# Shaping a nanobody against a PPOX class F420-dependent oxidoreductase

The starting design is a 122-residue nanobody set against a PPOX class F420-dependent oxidoreductase from Amycolatopsis, resting mainly on the target's strands. Every structure and effect described here comes from prediction, not measurement.

Target sequence: MAKNAPPRRLDDAALSDFLAGHTFGALATVKRDGRPHLSTVLYAWDPETREIRISTTEDRLKVKQLRNNPTASLYVSSADHWSFAVVEGTAELSEVTRTPEGERRLYITLKTDKLYGTALDIA

Starting nanobody: EVQLQASGGGLVQAGGSLRLSCAASGSITSIRAMAWYRQSPGKERELVAKSMVYATTYADSVKGRFTISNDAAKNTVDLQMNSLKPEDTAVYYCNAVVEVDTETDEGFEEVWGQGTQVTVSS

Predicted structure:
């Protein structure tokens, strides 16, 4: 078993690189009763704007919850679970558009309020 | 169900170019991302380039040399590989992320094409 260095806090540049290098995350939204709701999302990170963008359809629970409370967090983990990044932010919802297939889609843009995470460098 | 067919690999001299193509068929309207990965012997599969409607990502080692592009009319994603180096020698795999409906929120599945060999001679 390879010897591990102790976990270290990632700086902003490393956190941005980590987010850019991953595709899926767990989005936490807030239900009306205050309980967190979790859902798997496919996201994109824009390092210049420091925003997360998620495409979804208007009828999802996460969308209804964000219309009521725009507070959300995105958790992104490495495959081995020893490294992660978290985006805490405020969501904005685009206008709904209809695809040629008849879906009603929108973008969630999560604007970053706080970014944190740690890594464990395992060879 | 989505199926992917990769093509365009081969043998090329260093400094040369190749164009890989990945054609998607089946239930393609649910595809949300398409990507190229590669794997050299003894190494893990690595992302080369990824295309989403709202973002394109490249591995640092190929930035400026490789270009991913979509043709929605043909449901293909191509990888133009210029200035090839022996280090680019690998099996290249096409990948798609497909959105699936669940009871509450959407889910996702990955689909992989068969590999196509790229060999760059010195």
């Amino acid at each position: 078993m390879a010897k591990n260095a102790p976990p270290r806090r990632l700086d902003d540049a490393a956190l941005s690189d980590f987010l850019a290098g991953h595709t899926f995350g767990a989005l936490a939204t807030v239900k009306r009763d205050g309980r967190p709701h979790l859902s798997t999302v496919l996201y994109a990170w824009d390092p210049e704007t420091r925003e997360i963008r998620i495409s979804t359809t208007e009828d999802r629970l996460k969308v209804k919850q964000l219309r009521n409370n725009p507070t959300a967090s995105l958790y992104v983990s490495s495959a081995d679970h020893w490294s992660f990044a978290v985006v805490e932010g405020t969501a904005e919802l685009s206008e709904v558009t209809r695809t040629p297939e008849g879906e009603r889609r929108l973008y969630i843009t999560l604007k970053t309020d706080k970014l944190y995470g740690t890594a464990l460098d395992i060879a | 169900e989505v199926q992917l067919q990769a093509s365009g690999g081969g043998l090329v001299q260093a400094g040369g170019s190749l164009r890989l193509s990945c054609a998607a068929s089946g239930s393609i309207t649910s595809i949300r991302a398409m990507a190229w990965y590669r794997q050299s012997p003894g190494k893990e599969r690595e992302l080369v380039a990824k295309s989403m409607v709202y973002a394109t990502t490249y591995a640092d080692s190929v930035k400026g040399r490789f270009t991913i592009s979509n043709d929605a009319a043909k449901n293909t994603v191509d990888l133009q590989m210029n200035s090839l180096k022996p280090e680019d020698t690998a099996v290249y795999y096409c990948n798609a992320v497909v959105e699936v409906d669940t009871e509450t929120d959407e889910g996702f599945e990955e689909v992989w094409g068969q590999g196509t060999q790229v060999t760059v001679s010195s």

Residues are numbered sequentially along each chain, not by an antibody scheme. The binder's CDR3 lays Val97 and Phe108 on a hydrophobic patch around target Phe24 and Leu42, and brings acidic side chains to target Arg60, Lys62 and Arg105. CDR2 meets the target around Ala44 and Tyr107, while CDR1 reaches target Glu101 and Glu103.

## 1. T104S and D105P

In CDR3, Thr104 rests on target Leu61. Binder Asp105 hydrogen-bonds to target His37, touches Ser39 and forms a salt bridge with Lys62. Is the T104S/D105P variant predicted to bind worse?

Yes, far worse. Ser104 finds no stable contact, and Pro105 offers only a backbone hydrogen bond to target Arg60. Binder Asp101 loses its salt bridge to that arginine, although Glu99 gains one. The loop appears to shift, and either substitution could be responsible.

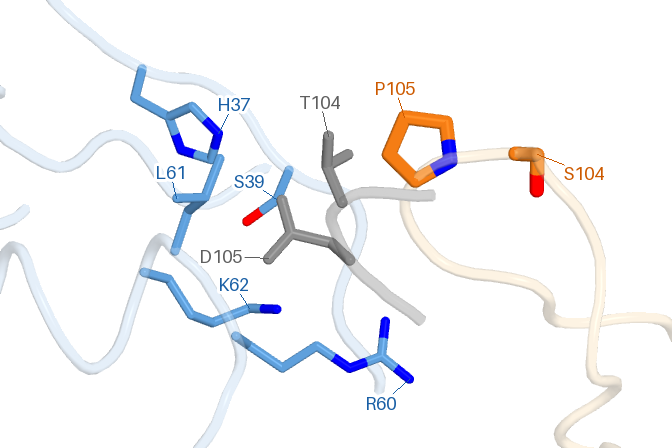
T104S and D105P near target His37, Arg60, Leu61 and Lys62, with old side chains gray, new ones orange and target residues blue. Throughout, dashed lines are the polar contacts of just the one model drawn; the description keeps to bonds found in a majority of the models.

## 2. R32D and D101E

Arg32 in CDR1 pairs with target Glu103 and lies near target Arg105, while Asp101 in CDR3 pairs with target Arg60. Do R32D and D101E leave the predicted affinity intact?

No, it drops sharply, and the binder cannot be placed reliably. Reversing the charge facing target Glu103 is a plausible cause, but the longer acid at binder position 101 may also contribute.

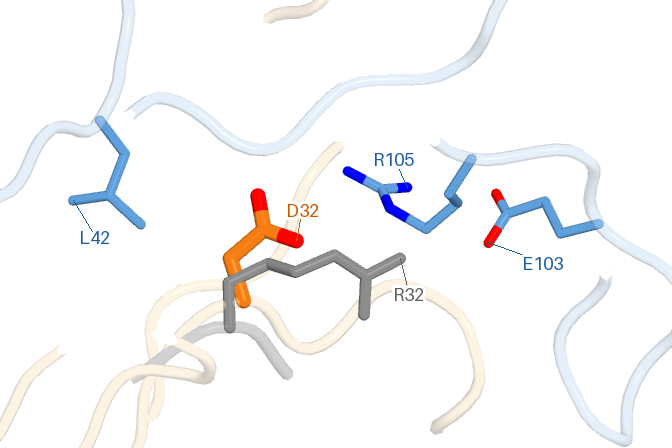
R32D beside target Leu42, Glu103 and Arg105.

## 3. Y54H and E99D

Tyr54 in CDR2 lies against target Arg53 and Tyr107. Glu99 in CDR3 pairs with target Arg105, close to target Glu103. Should we expect Y54H and E99D to preserve binding or change it?

They change the prediction, much for the worse, leaving no trustworthy arrangement of the complex. Both side chains shrink, so lost ring surface or a shorter reach to the arginine could be to blame.

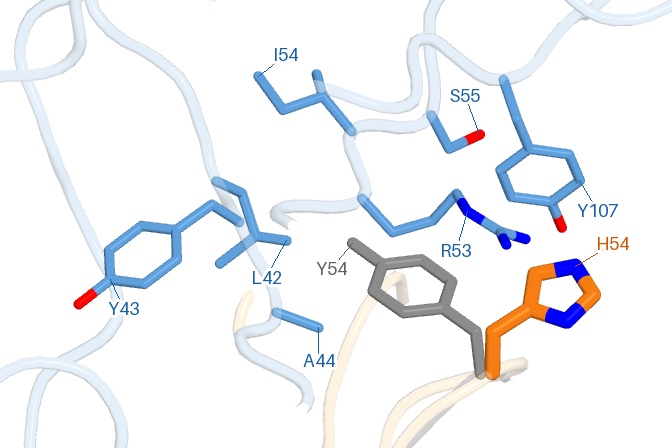
Y54H among target Ala44, Arg53, Ser55 and Tyr107.

## 4. K50N and D105E

Lys50 in CDR2 only grazes target His22 and Thr23, while binder Asp105 engages target His37, Ser39 and Lys62. Is the K50N/D105E variant expected to bind worse?

No, it is predicted to bind better, and it becomes the best design so far. Asn50 just brushes target Thr23. Glu105 keeps the aspartate's contacts, lies along target Lys62 and adds hydrogen bonds to the backbone of Leu61 and Lys62. Its extra methylene probably improves its reach, though this variant cannot divide the credit between the substitutions.

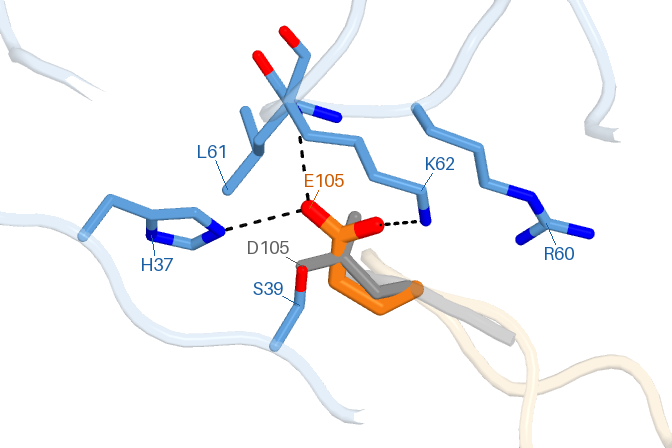
D105E beside target His37, Ser39, Leu61 and Lys62.

## 5. A55I

Ala55 in CDR2 makes only slight contact with target Ala44. Does A55I leave the modelled affinity intact?

Yes, it is about the same, and the substitution is not kept. Ile55 settles against target Ala44 and Asp46. There is room for it, but covering a charged residue with hydrocarbon may earn little.

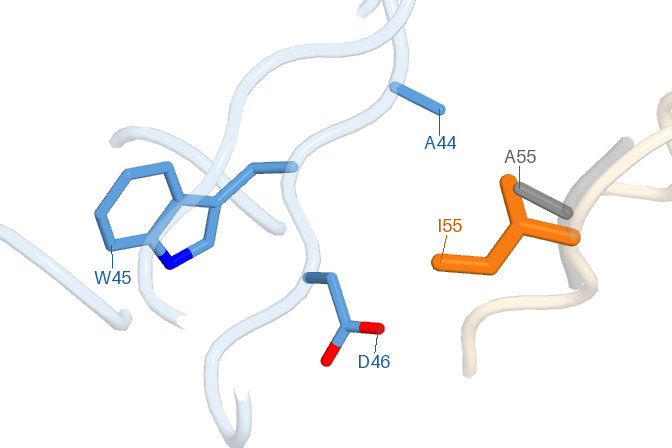
A55I next to target Ala44, Trp45 and Asp46.

## 6. V53F and T57N

In CDR2, Val53 skims target Tyr107, and Thr57 skims target Ala20 and Trp45. Should we expect V53F and T57N to preserve binding or change it?

Predicted binding changes for the worse. Phe53 merely grazes target Ser55, and Asn57 grazes target Ala20. Binder Tyr54 loses contact with target Ser55, as does binder Glu110 with target Phe24, suggesting a small shift in how the nanobody sits.

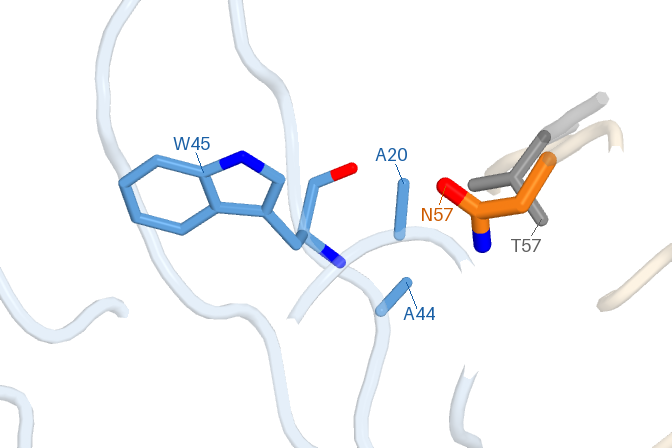
T57N near target Ala20, Ala44 and Trp45.

## 7. E106A

Glu106 in CDR3 hydrogen-bonds to target Thr56 and forms salt bridges with Arg60 and Lys62. Is the E106A variant predicted to bind worse?

Yes, far worse. Ala106 hardly reaches target Thr40 and Arg60, and the polar bonds are gone. As this substitution comes alone, it points to the glutamate as an anchor, probably because its carboxylate satisfies a hydroxyl and neighboring positive charges at once.

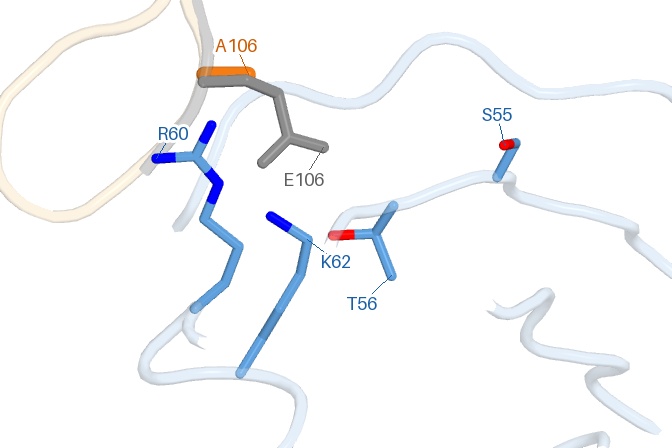
E106A beside target Thr56, Arg60 and Lys62.

## 8. Y54R and E105N

Binder Tyr54 now touches target Ala44, Arg53, Ser55 and Tyr107. Binder Glu105 engages target His37, Ser39, Leu61 and Lys62. Do Y54R and E105N leave the computed affinity intact?

No, it falls steeply, and the binder's position becomes uncertain. Arg54 would bring positive charge toward target Arg53, while neutral Asn105 cannot form a salt bridge with target Lys62. Either could explain the loss.

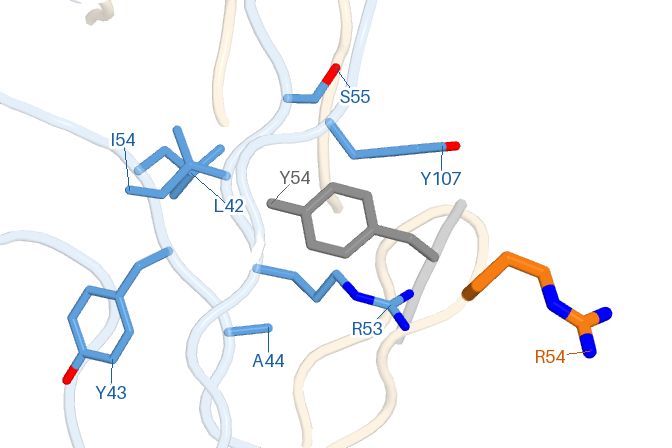
Y54R, with the variant laid onto the earlier design's pose, near target Ala44, Arg53 and Tyr107.

## 9. V97K

Val97 in CDR3 sits on target Phe24 and Leu42. Should we expect V97K to preserve binding or change it?

Predicted binding is essentially preserved, and valine stays. Lys97 keeps those contacts and also reaches target Thr23. Its hydrocarbon stem probably stands in for valine, leaving the charged tip free to face water.

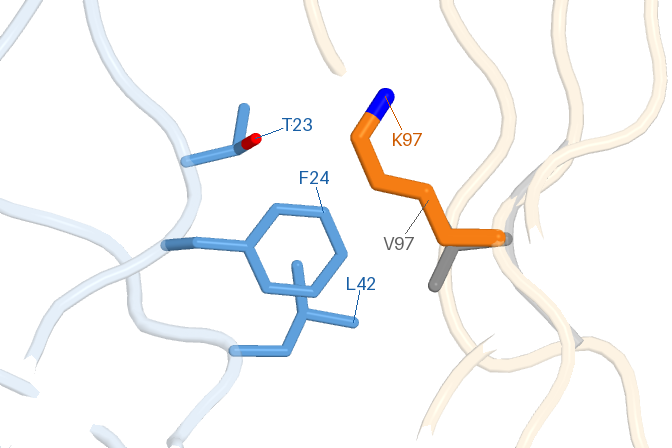
V97K against target Thr23, Phe24 and Leu42.

## 10. E105R and F108I

In CDR3, Glu105 pairs with target Lys62 amid its hydrogen bonds, and Phe108 covers target Phe24, Thr40, Val41 and Leu42. Is the E105R/F108I variant expected to bind worse?

Yes, much worse, with no dependable placement of the binder. Arginine would face a like charge, and isoleucine lacks phenylalanine's broad, flat surface. Their separate costs are unknown.

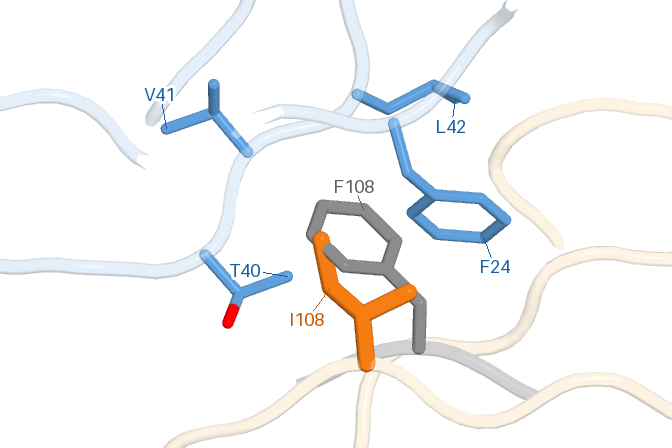
F108I at target Phe24, Thr40, Val41 and Leu42.

## 11. A55L and E99R

Binder Ala55 lightly touches target Ala44. Binder Glu99 pairs with target Arg105 but sits near target Glu103. Do A55L and E99R leave the predicted affinity intact?

No, it drops greatly. Leu55 rests on target Ala44, and Arg99 switches partners, pairing with target Glu103 while lying near Arg105. Binder Glu106 trades target Lys62 for Arg105, and binder Phe108 loses target Thr40. Since position 55 tolerated isoleucine, the charge reversal is the likelier cause, apparently by rearranging CDR3.

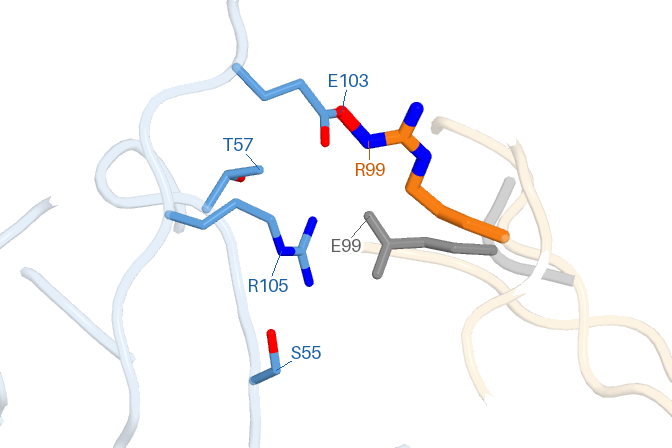
E99R near target Glu103 and Arg105.

## 12. Y54W and E106H

Binder Tyr54 lies among target Ala44, Arg53, Ser55 and Tyr107, while binder Glu106 bonds to target Thr56, Arg60 and Lys62. Should we expect Y54W and E106H to preserve binding or change it?

The prediction changes for the worse. Trp54 exchanges target Ala44 for Leu42 and hydrogen-bonds to the Arg53 backbone. His106 keeps the bond to target Thr56, touches Arg60 and bonds to the Thr57 backbone, but forms no salt bridges. As with alanine, the missing charge may be the cost.

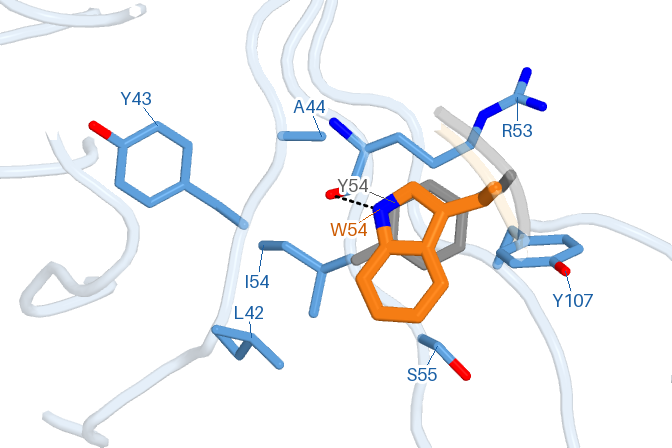
Y54W among target Leu42, Arg53, Ser55 and Tyr107.

## 13. T104P

Thr104 in CDR3 rests on target Leu61, and their backbones share a hydrogen bond. Is the T104P variant predicted to bind worse?

No, better, and it joins Asn50 and Glu105 in the best design so far. Pro104 still lies against target Leu61, though the hydrogen bond disappears. Its nonpolar ring suits leucine and may stiffen the loop in a shape that fits the target.

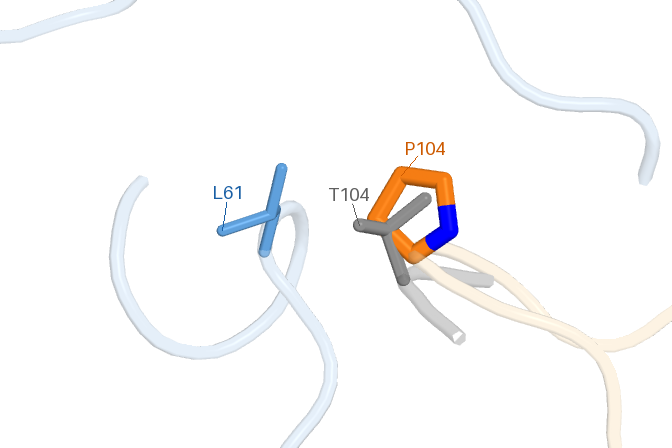
T104P against target Leu61.

## 14. Y54W

Binder Tyr54 now contacts target Ala44, Arg53, Ile54, Ser55 and Tyr107. Does Y54W alone leave the modelled affinity intact?

Yes, it is about equal, so tyrosine is retained. Trp54 gives up target Ala44 and Ile54 but gains Leu42 and a hydrogen bond to the Arg53 backbone. Either large ring seems to suit this site, which implicates E106H in variant 12.

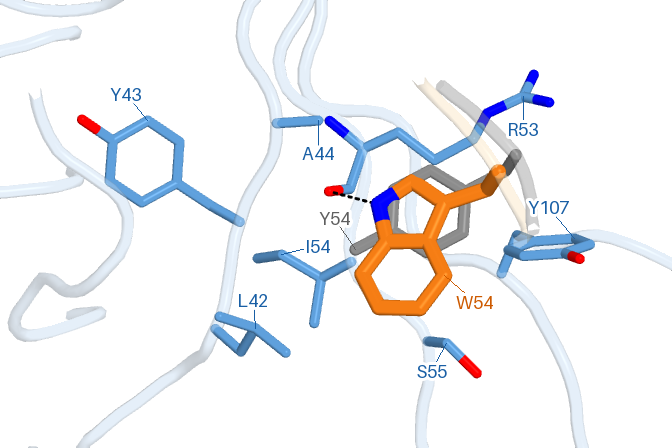
Y54W beside target Leu42, Ala44, Arg53 and Tyr107.

## 15. N50K

Asn50 in CDR2 has only a glancing contact with target Thr23. Should we expect N50K, which restores the starting residue, to preserve binding or change it?

Predicted binding changes for the worse, even though Lys50 hydrogen-bonds to the backbone of target His22. The contacts do not explain this, but the result suggests that K50N contributed to the gain in variant 4.

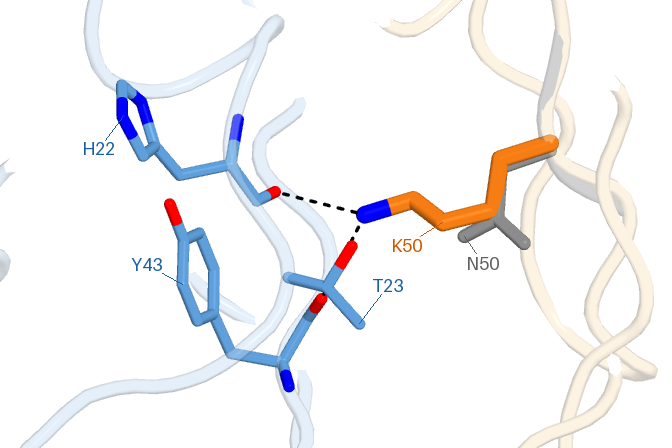
N50K near target His22, Thr23 and Tyr43.

## 16. T29S and E106D

Thr29 in CDR1 leans on target Glu101, and binder Glu106 engages target Thr56, Arg60 and Lys62. Is the T29S/E106D variant expected to bind worse?

Yes, the prediction is worse. Ser29 is left barely in reach of target Glu101, while Asp106 keeps all the glutamate's partners. The lost methyl group or a strained reach by the shorter acid could be responsible.

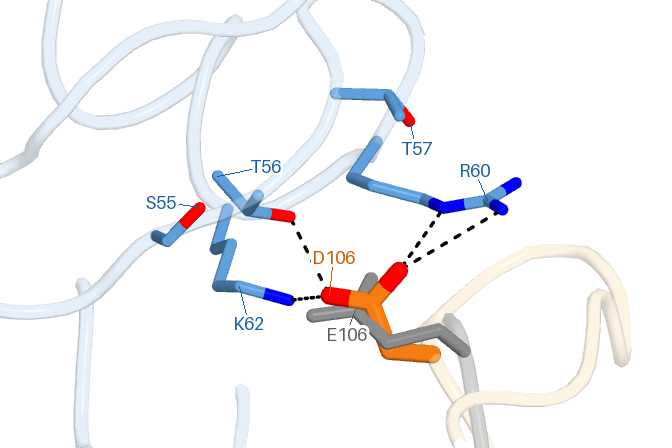
E106D beside target Thr56, Arg60 and Lys62.

## 17. T57N

Binder Thr57, in CDR2, lightly brushes target Ala20 and Trp45. Does T57N alone leave the predicted affinity intact?

No, it drops. Asn57 brushes the same residues, but binder Glu106 no longer lies snugly against target Arg60, and binder Phe108 loses target Thr40. Branched threonine may help hold the strand that positions CDR2, and its replacement could also account for the loss in variant 6.

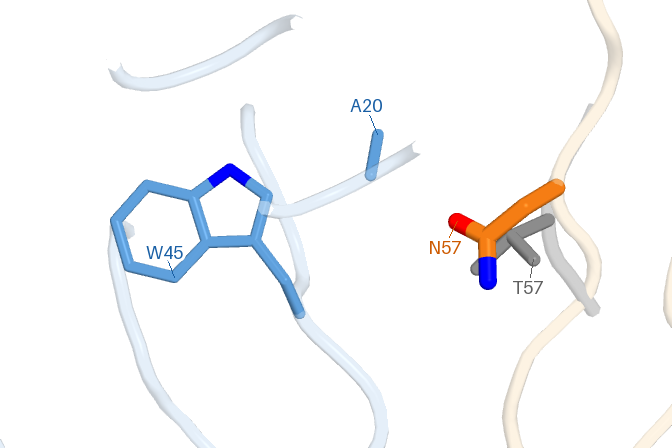
T57N near target Ala20 and Trp45.

## The best design

The best design overall is variant 13, carrying K50N, T104P and D105E. It is predicted to bind far better than the starting nanobody, with a confidently modelled interface.

Final nanobody: EVQLQASGGGLVQAGGSLRLSCAASGSITSIRAMAWYRQSPGKERELVANSMVYATTYADSVKGRFTISNDAAKNTVDLQMNSLKPEDTAVYYCNAVVEVDTEPEEGFEEVWGQGTQVTVSS

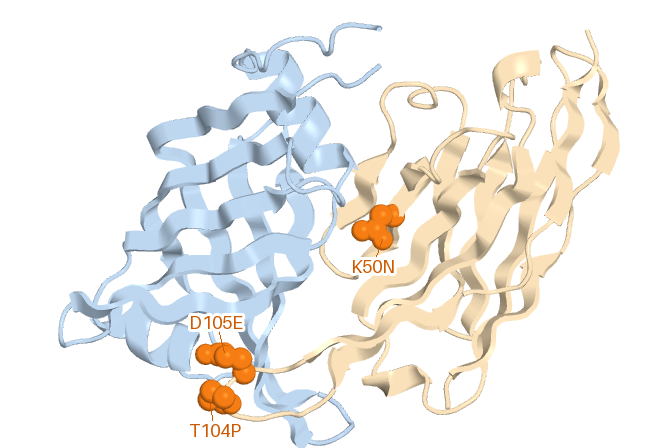
The whole final complex, with the target pale blue, the binder pale orange and side chains that differ from the start as orange spheres.

## What this target wants from a binder

The predictions favor an acidic CDR3 facing target Arg60 and Lys62. Binder Glu106 is the clearest anchor, supported by Glu105 and Asp101, with Pro104 against target Leu61. Binder Glu99 and Arg32 complement target Arg105 and Glu103, respectively.

For the packed surfaces, the favored design keeps Phe108 over target Phe24 and Leu42, Met52 along target Leu42 to Ala44, and a large aromatic, tyrosine or tryptophan, at binder position 54. Binder position 97 accepts lysine and position 55 isoleucine, without predicted gain. Despite their slight contacts, binder position 50 favors asparagine over lysine, and position 57 threonine over asparagine.

The predictions argue against removing the charge at binder position 106. They also caution against reversing charges at binder positions 32, 99 or 105, putting histidine or arginine at 54, and shrinking Phe108, although these substitutions were only tried alongside others.